Side-chain changes in an antibody Fv against a Collinsella transcriptional regulator

Target, a transcriptional regulator from Collinsella (possibly one domain of it): MAFTETLKAVMDAKNLRSVDITSDEITAPYLSRLLKGKVKEPTWQKALVIINSLDMTVDEFCDLEAKLNAKHDSTTQDKEE

Starting Fv: VH: QVQLQESGPGLVAPSQSLSITCTVSGFSLTSTFLNWVRQPPGKGLEWLGMIIKKRFEFYNSALKSRLSISKDNSKSQVFLKMNSLHTDDTARYYCARETSSPLLYWGQGTTVTVSS VL: DIVLTQSPASLSASVGETVTITCRASGNIGDFLAWYQQKQGKSPQLLVYYVDKLADGVPSRFSGSGSGTQYSLKINSLQPDDFGSYYCQHSYIIVTFGGGTKLEIK

The two are predicted to dock like this:
């Protein structure tokens, strides 16, 4: 959920297409299911491959994910980032 | 104490390039989203772009072709460059730090006038 | 890109009145809405973020509300120090400001 929303946001902001993300490790059918919300969360190894294909570091992606997800968790307020 | 201070050329001729430096203190550039915003005289705020952590940048789509943002973490500086200036690029230019809230800390801004 | 339309563009009101400024988004922006105050010759200052959360030090007479595409900033019991310009902002990855509302105290 939070991973996929962040991935979509980066793709939109950078004008990236699915073909810019797909690889031997991240197949087109897998990425399609992920972007449609039919995959709950990628494995951490698939997540690392995807993040690298965005030309981002894990830290950059995680900071952005925390920013975009912070208000979804505003009622709990147990995660400060 | 968190501080941001912009410095720029003041007056620039049309068709030339603009370079502005944001010098920061009281926080690490590696831990923040740093944004550039401008305001033409008597007009509203316009976001130009941001840089996160290492070198990952996002820009206002209308201005993207003329802008670049970079930083030097060892000098605690962020740089804005704008090419092919027009007179309507005359504005006050701000850098602003994003924290857990949107843009909480702003510099005082630096005025750039684009005129012959 | 999201476009934010503020209304009114300018507003005059007396001390003690309650005013409401609106911000309409061209698409659903959810909770990604903030409000800034800018006094003449000064940098903008954050008032409200995530629609309805007050920034530190902001008086409780300021309040934000809204959802979807329609958002409002309400200032109860208007004070002389409240005059200036107000901007709504959408901030997801790309940041957009509304056109501003100039509030003048009679």
């Amino acid at each position: 959920m939070a991973f996929t929303e962040t991935l979509k946001a980066v793709m939109d902001a950078k004008n990236l297409r699915s073909v810019d993300i797909t690889s031997d490790e991240i197949t087109a059918p897998y990425l399609s299911r992920l972007l449609k919300g039919k995959v709950k969360e990628p494995t951490w190894q698939k997540a690392l491959v995807i993040i690298n294909s965005l030309d981002m570091t894990v830290d950059e992606f995680c900071d952005l994910e925390a920013k975009l997800n912070a208000k979804h968790d505003s009622t709990t307020q147990d995660k400060e980032e | 104490q968190v501080q941001l201070q912009e410095s720029g050329p003041g007056l620039v001729a049309p068709s030339q390039s603009l370079s502005i430096t944001c010098t920061v203190s009281g926080f690490s550039l590696t831990s923040t989203f740093l944004n550039w915003v401008r305001q033409p005289p008597g007009k509203g705020l316009e976001w130009l772009g941001m840089i996160i952590k290492k070198r990952f940048e996002f820009y206002n789509s209308a201005l993207k072709s003329r802008l670049s943002i970079s930083k030097d973490n060892s000098k605690s500086q962020v740089f804005l460059k704008m090419n092919s200036l027009h007179t309507d690029d005359t504005a006050r230019y701000y850098c602003a730090r994003e924290t857990s809230s949107p843009l909480l800390y702003w510099g005082q801004g630096t005025t750039v006038t684009v005129s012959s | 890109d999201i476009v934010l339309t503020q209304s009114p563009a300018s507003l005059s009101a007396s001390v003690g009145e309650t005013v409401t400024i609106t911000c309409r988004a061209s698409g659903n922006i959810g909770d990604f809405l903030a409000w800034y105050q800018q006094k003449q010759g000064k940098s903008p200052q954050l008032l409200v973020y995530y629609v309805d959360k007050l920034a530190d030090g902001v008086p409780s007479r300021f309040s934000g509300s809204g959802s979807g595409t329609q958002y409002s900033l309400k200032i109860n019991s208007l004070q002389p120090d409240d005059f200036g310009s107000y901007y709504c902002q959408h901030s997801y990855i790309i940041v957009t400001f509304g056109g501003g509302t100039k509030l003048e105290i009679k």

The site combined a hydrophobic helical patch (Ala9, Val10, Ala13, Leu64, Leu68) with an acidic stretch (Asp55, Asp59, Glu60, Asp63) and two lysines, Lys14 and Lys67. Antibody residues are marked heavy or light, and all others belong to the target. Numbering is sequential along each chain and follows no antibody scheme. All structures and outcomes were computed, and none was measured in an experiment.

The first mutant combined heavy Phe33Val and light Tyr50Arg. The phenylalanine had rested against Asp63, Leu64 and Lys67, and the tyrosine against Ala70 and Lys71. The pair ranked far worse than the start and was dropped. It could not be placed reliably on the target, so no new contacts explained the result.

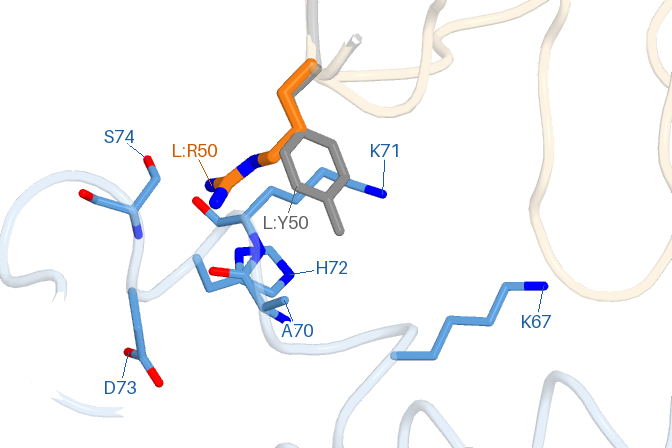
Light Tyr50Arg is overlaid on the earlier pose near Ala70 and Lys71, with the old side chain gray, the new one orange and target residues blue. Here and below, any dashes link polar atoms that lie close in one sampled model; the discussion ignores those that don't recur across predictions.

Heavy Phe33Arg, made alone, replaced the same ring over Asp63, Leu64 and Lys67. It was predicted to improve binding and became the best design so far. The arginine formed a salt bridge with Asp63, while heavy Lys53 switched its bridge from Asp63 to Asp59. Pairing with both acids probably outweighed placing a positive charge against Lys67.

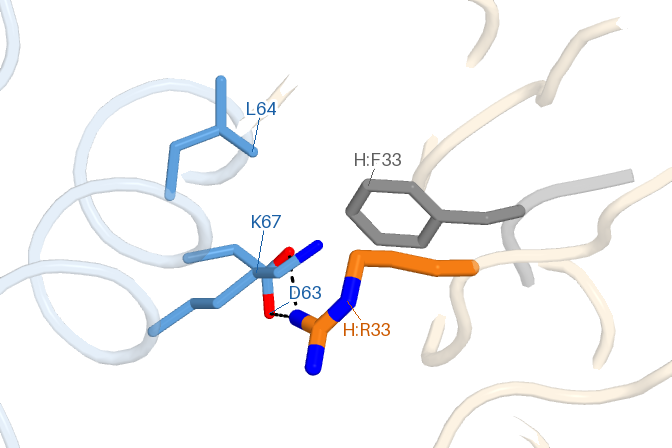
Heavy Phe33Arg is shown with Asp63, Leu64 and Lys67.

Heavy Lys54Arg and heavy Glu57Thr changed two CDR-H2 residues whose backbones hydrogen-bonded to Glu60 and Lys14, respectively. Predicted affinity was far higher, and both changes were kept. The backbone bonds persisted, and the arginine also reached the target's Thr57. That contact may have helped, as may removing a negative charge from a loop facing acidic residues.

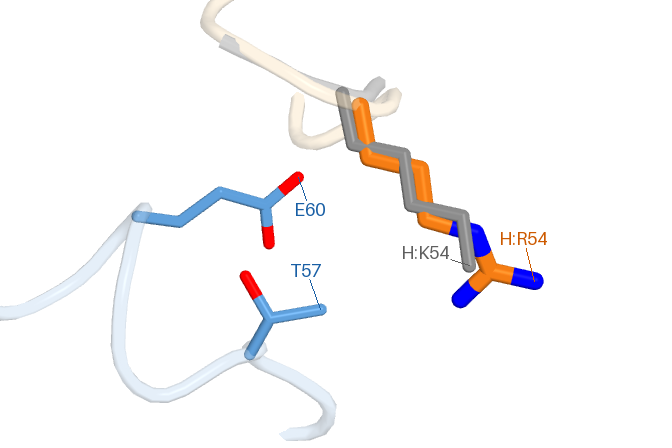
Heavy Lys54Arg is shown with the target's Thr57 and Glu60.

Heavy Thr57Arg came with light Tyr92Leu. The threonine's backbone had bonded to Lys14, and the tyrosine had covered Ala9 and Leu68. This mutant was expected to be a much weaker binder and was discarded. The Lys14 bond survived, and the leucine touched Leu68 and bonded to Lys67 through its backbone, but missed Ala9. Poorer coverage of the patch was one possible cause.

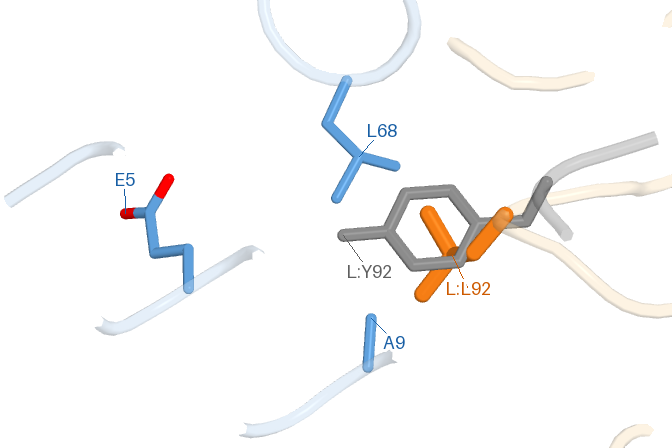
Light Tyr92Leu is shown with Glu5, Ala9 and Leu68.

Heavy Phe58Glu and light Ser91Ala replaced a ring lying on Ala13, Lys14 and Leu64 and a serine hydrogen-bonded to Lys67. Computed to be highly unfavorable, they were not kept. No dependable complex emerged, though a carboxylate would plausibly fit poorly on the largely nonpolar surface the ring had covered.

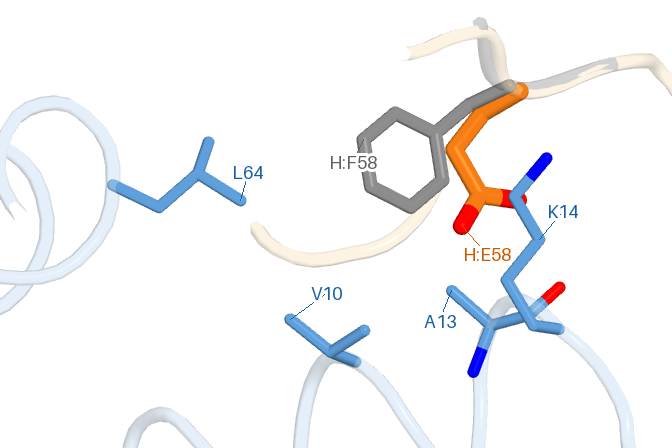
Heavy Phe58Glu is overlaid on the earlier pose near Ala13, Lys14 and Leu64.

Next came heavy Arg33Tyr and light Ile94Leu. The arginine had paired with Asp63 beside Lys67, and the isoleucine had touched Ala13. The mutant ranked better and became the best design so far. The tyrosine hydrogen-bonded to Asp63 and the Leu64 backbone and lay against Lys67. The leucine stayed on Ala13, and light Ile93 gained Leu64. Tyrosine may have satisfied Asp63 without repelling Lys67, although its effect was not separated from the leucine's.

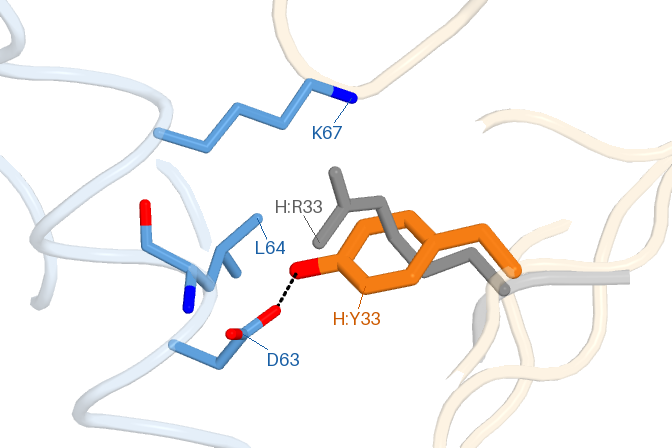
Heavy Arg33Tyr is shown with Asp63, Leu64 and Lys67.

Heavy Lys53Gly and heavy Phe56Ala shortened a lysine bridging Asp59 and Asp63 and a ring contacting Lys14, Asp55, Met56 and Glu60. Predicted affinity was lower, so neither was retained. The glycine only grazed Glu60, and the alanine kept just Met56 and Glu60. The lost salt bridges, the reduced packing or both probably accounted for this.

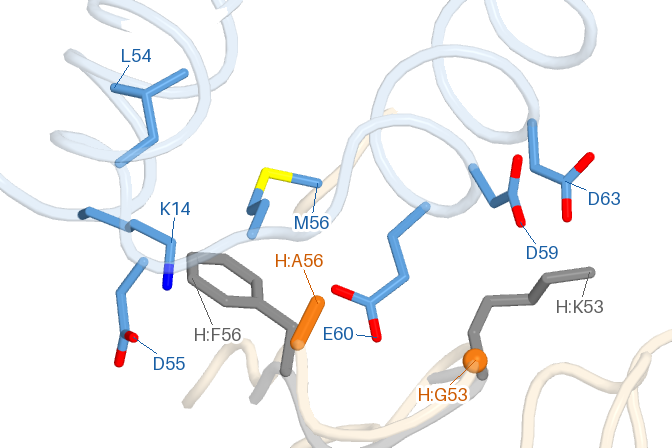
Heavy Phe56Ala and heavy Lys53Gly are shown with Lys14, Met56, Asp59, Glu60 and Asp63.

Heavy Arg55Asn was paired with light Tyr92Trp. The arginine had made a salt bridge to Asp55 and a backbone bond to Glu60, while the tyrosine lay on Ala9 and Leu68. The pair was predicted to impair binding severely and was dropped. The asparagine lost both interactions. The tryptophan kept the tyrosine's contacts and added Lys71, but light Phe32 left Leu68. Either the missing charge pair or crowding by the larger ring could have been responsible.

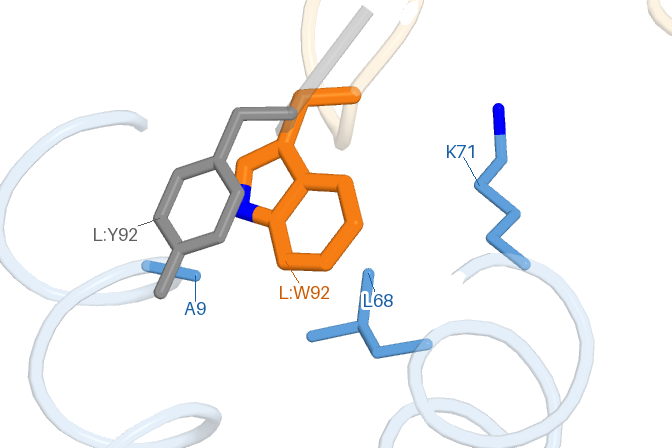
Light Tyr92Trp is shown with Ala9, Leu68 and Lys71.

Heavy Tyr33Glu alone replaced the tyrosine bonded to Asp63 and the Leu64 backbone. It ranked far worse, and tyrosine stayed. The glutamate formed a salt bridge with Lys67 but made neither hydrogen bond. Together with the arginine result, this suggested that the position was better served by a hydrogen-bond donor for Asp63 than by an acid for Lys67.

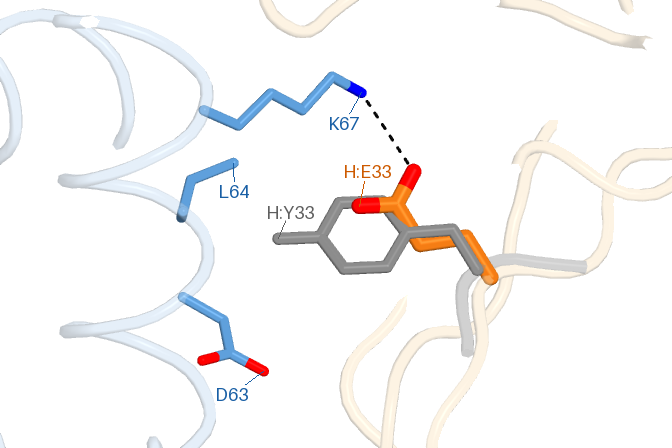
Heavy Tyr33Glu is shown with Asp63, Leu64 and Lys67.

Heavy Phe56Trp and light Tyr49Asn altered the ring among Lys14, Asp55, Met56 and Glu60 and a framework residue that brushed Gln77. The result was computed to be strongly unfavorable and was set aside. The tryptophan reached Val10 and bonded to the Asp55 backbone, and the asparagine met Thr75. However, the antibody shifted: heavy Ile52 and heavy Lys53 lost their packing against Glu60, and heavy Phe58 left Leu64. The bulkier ring may have displaced its neighbors.

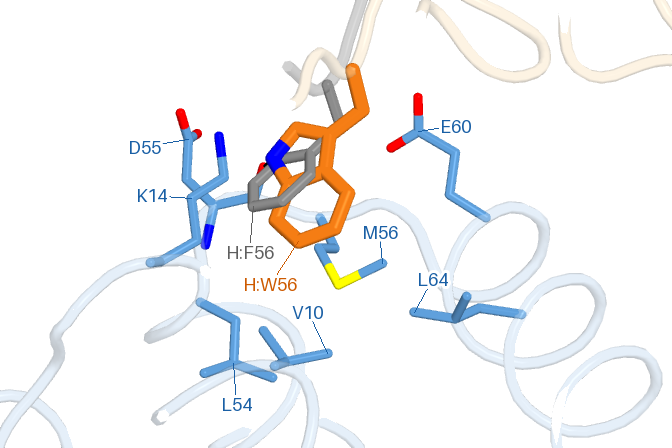
Heavy Phe56Trp is shown with Val10, Lys14, Asp55, Met56 and Glu60.

Light Ser91Glu and light Ile93Leu changed a serine by then only skimming Lys67 and an isoleucine touching all five residues of the hydrophobic patch. Predicted affinity was about the same, and the best design so far stood. The leucine covered the same residues, and the glutamate formed a salt bridge with Lys67. Any gain may have been offset by heavy Tyr33 losing its bond to the Leu64 backbone.

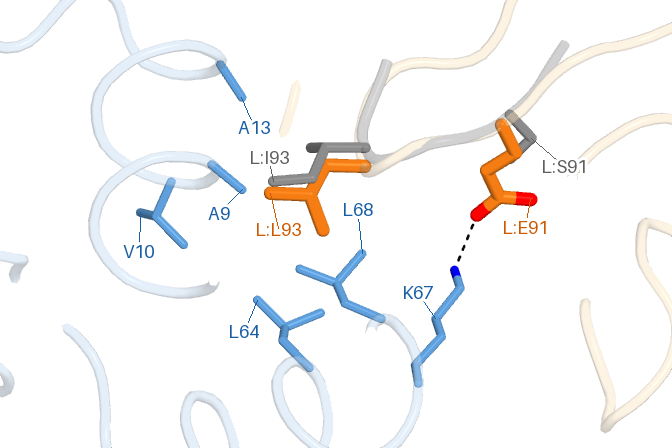
Light Ile93Leu and light Ser91Glu are shown with Ala9, Val10, Ala13, Leu64, Lys67 and Leu68.

Light Tyr49Phe removed the hydroxyl from the residue brushing Gln77. The change was computed to be roughly neutral and was not adopted. The phenylalanine had no persistent target contact, suggesting that the touch on Gln77 mattered little.

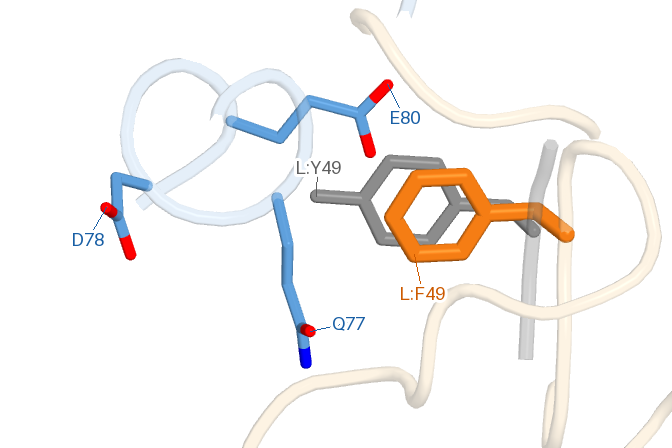
Light Tyr49Phe is shown with Gln77, Asp78 and Glu80.

Heavy Phe58Asp and light Tyr92Ile replaced two rings, the first on Ala13, Lys14 and Leu64 and the second on Ala9 and Leu68. The mutant ranked far worse and was discarded. Its placement was too uncertain to read contacts from, but the result fitted the earlier hints that both positions preferred aromatic residues.

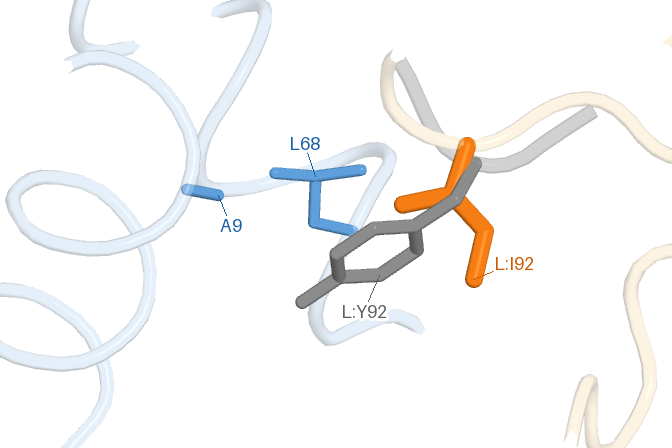
Light Tyr92Ile is overlaid on the earlier pose near Ala9 and Leu68.

Heavy Arg54Lys accompanied light Tyr50Lys. The arginine had leaned on the target's Thr57, and the tyrosine now lay against His72. A weaker binder was expected, and neither change was kept. Heavy Lys54 held its backbone bond to Glu60 but lost the threonine contact. Light Lys50 bonded to the backbones of Lys71 and Asp73, while heavy Ile52 left Glu60 and heavy Phe58 left Leu64. New bonds at the edge apparently did not repay the lost packing.

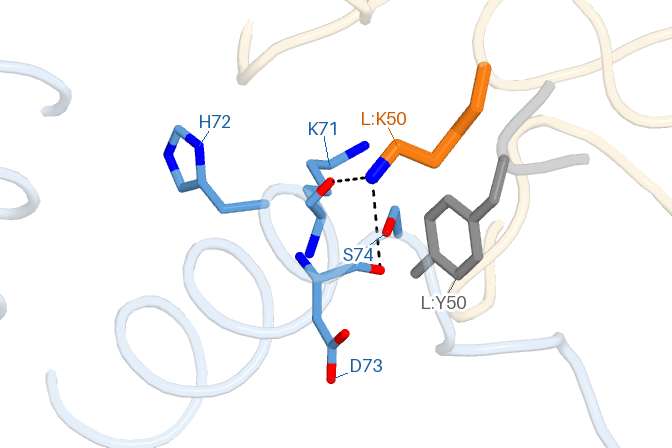
Light Tyr50Lys is shown with Lys71, His72, Asp73 and Ser74.

Heavy Lys53Ser and light Ile93Val changed the partner of Asp59 and Asp63 and the residue spanning the hydrophobic patch. Predicted affinity was far lower, and the pair was dropped. No trustworthy arrangement was found, perhaps because the shorter side chains loosened both parts of the interface at once.

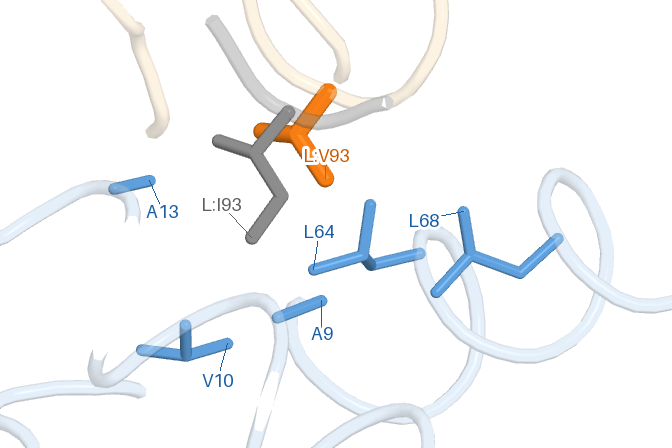
Light Ile93Val is overlaid on the earlier pose near Ala9, Val10, Ala13, Leu64 and Leu68.

Heavy Phe56Glu and heavy Ser100Asp replaced the ring among Lys14, Asp55, Met56 and Glu60 and a serine in marginal contact with Asp78 and Glu80. They were predicted to impair binding greatly and were not kept. The glutamate paired with Lys14 but sat close to Glu60, the aspartate found no steady partner, and heavy Arg55 lost its bridge to Asp55. Repulsion from the acidic surface was a likely cause.

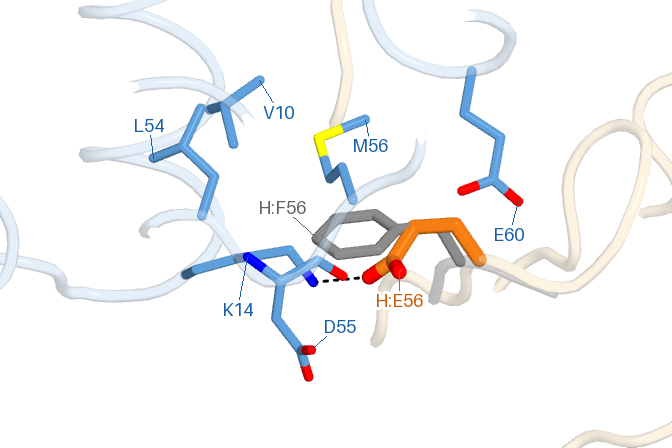
Heavy Phe56Glu is shown with Lys14, Asp55, Met56 and Glu60.

The best design overall carried heavy Phe33Tyr, heavy Lys54Arg, heavy Glu57Thr and light Ile94Leu. It ranked far better than the start, and its interface was predicted with confidence.

Final Fv: VH: QVQLQESGPGLVAPSQSLSITCTVSGFSLTSTYLNWVRQPPGKGLEWLGMIIKRRFTFYNSALKSRLSISKDNSKSQVFLKMNSLHTDDTARYYCARETSSPLLYWGQGTTVTVSS VL: DIVLTQSPASLSASVGETVTITCRASGNIGDFLAWYQQKQGKSPQLLVYYVDKLADGVPSRFSGSGSGTQYSLKINSLQPDDFGSYYCQHSYILVTFGGGTKLEIK

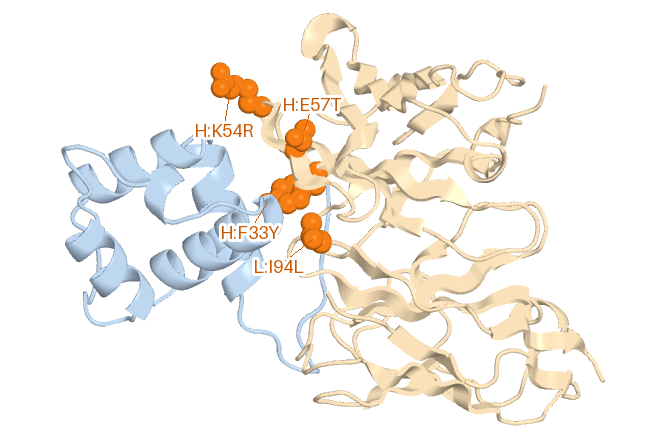
The whole final complex is shown with the target pale blue, the antibody pale orange and the side chains that differ from the start as orange spheres.

Along the acidic stretch, the predictions favored a basic CDR-H2, with heavy Lys53 paired to Asp59 and Asp63, heavy Arg55 paired to Asp55, and heavy Arg54 against the target's Thr57. Backbone bonds tied this loop to Glu60 and, through neutral heavy Thr57, to Lys14. Heavy position 33 did best with a large side chain able to donate a hydrogen bond to Asp63, such as tyrosine.

On and around the hydrophobic patch, they favored phenylalanine at heavy 56 and heavy 58, tyrosine at light 92, and isoleucine or leucine at light 93 and light 94, although these preferences were inferred from paired changes. They argued against acids at heavy 33, 56 and 58, shortening the central side chains, and enlarging heavy 56 or light 92 to tryptophan. A new salt bridge to Lys14 or Lys67 was not enough to make any mutant rank better.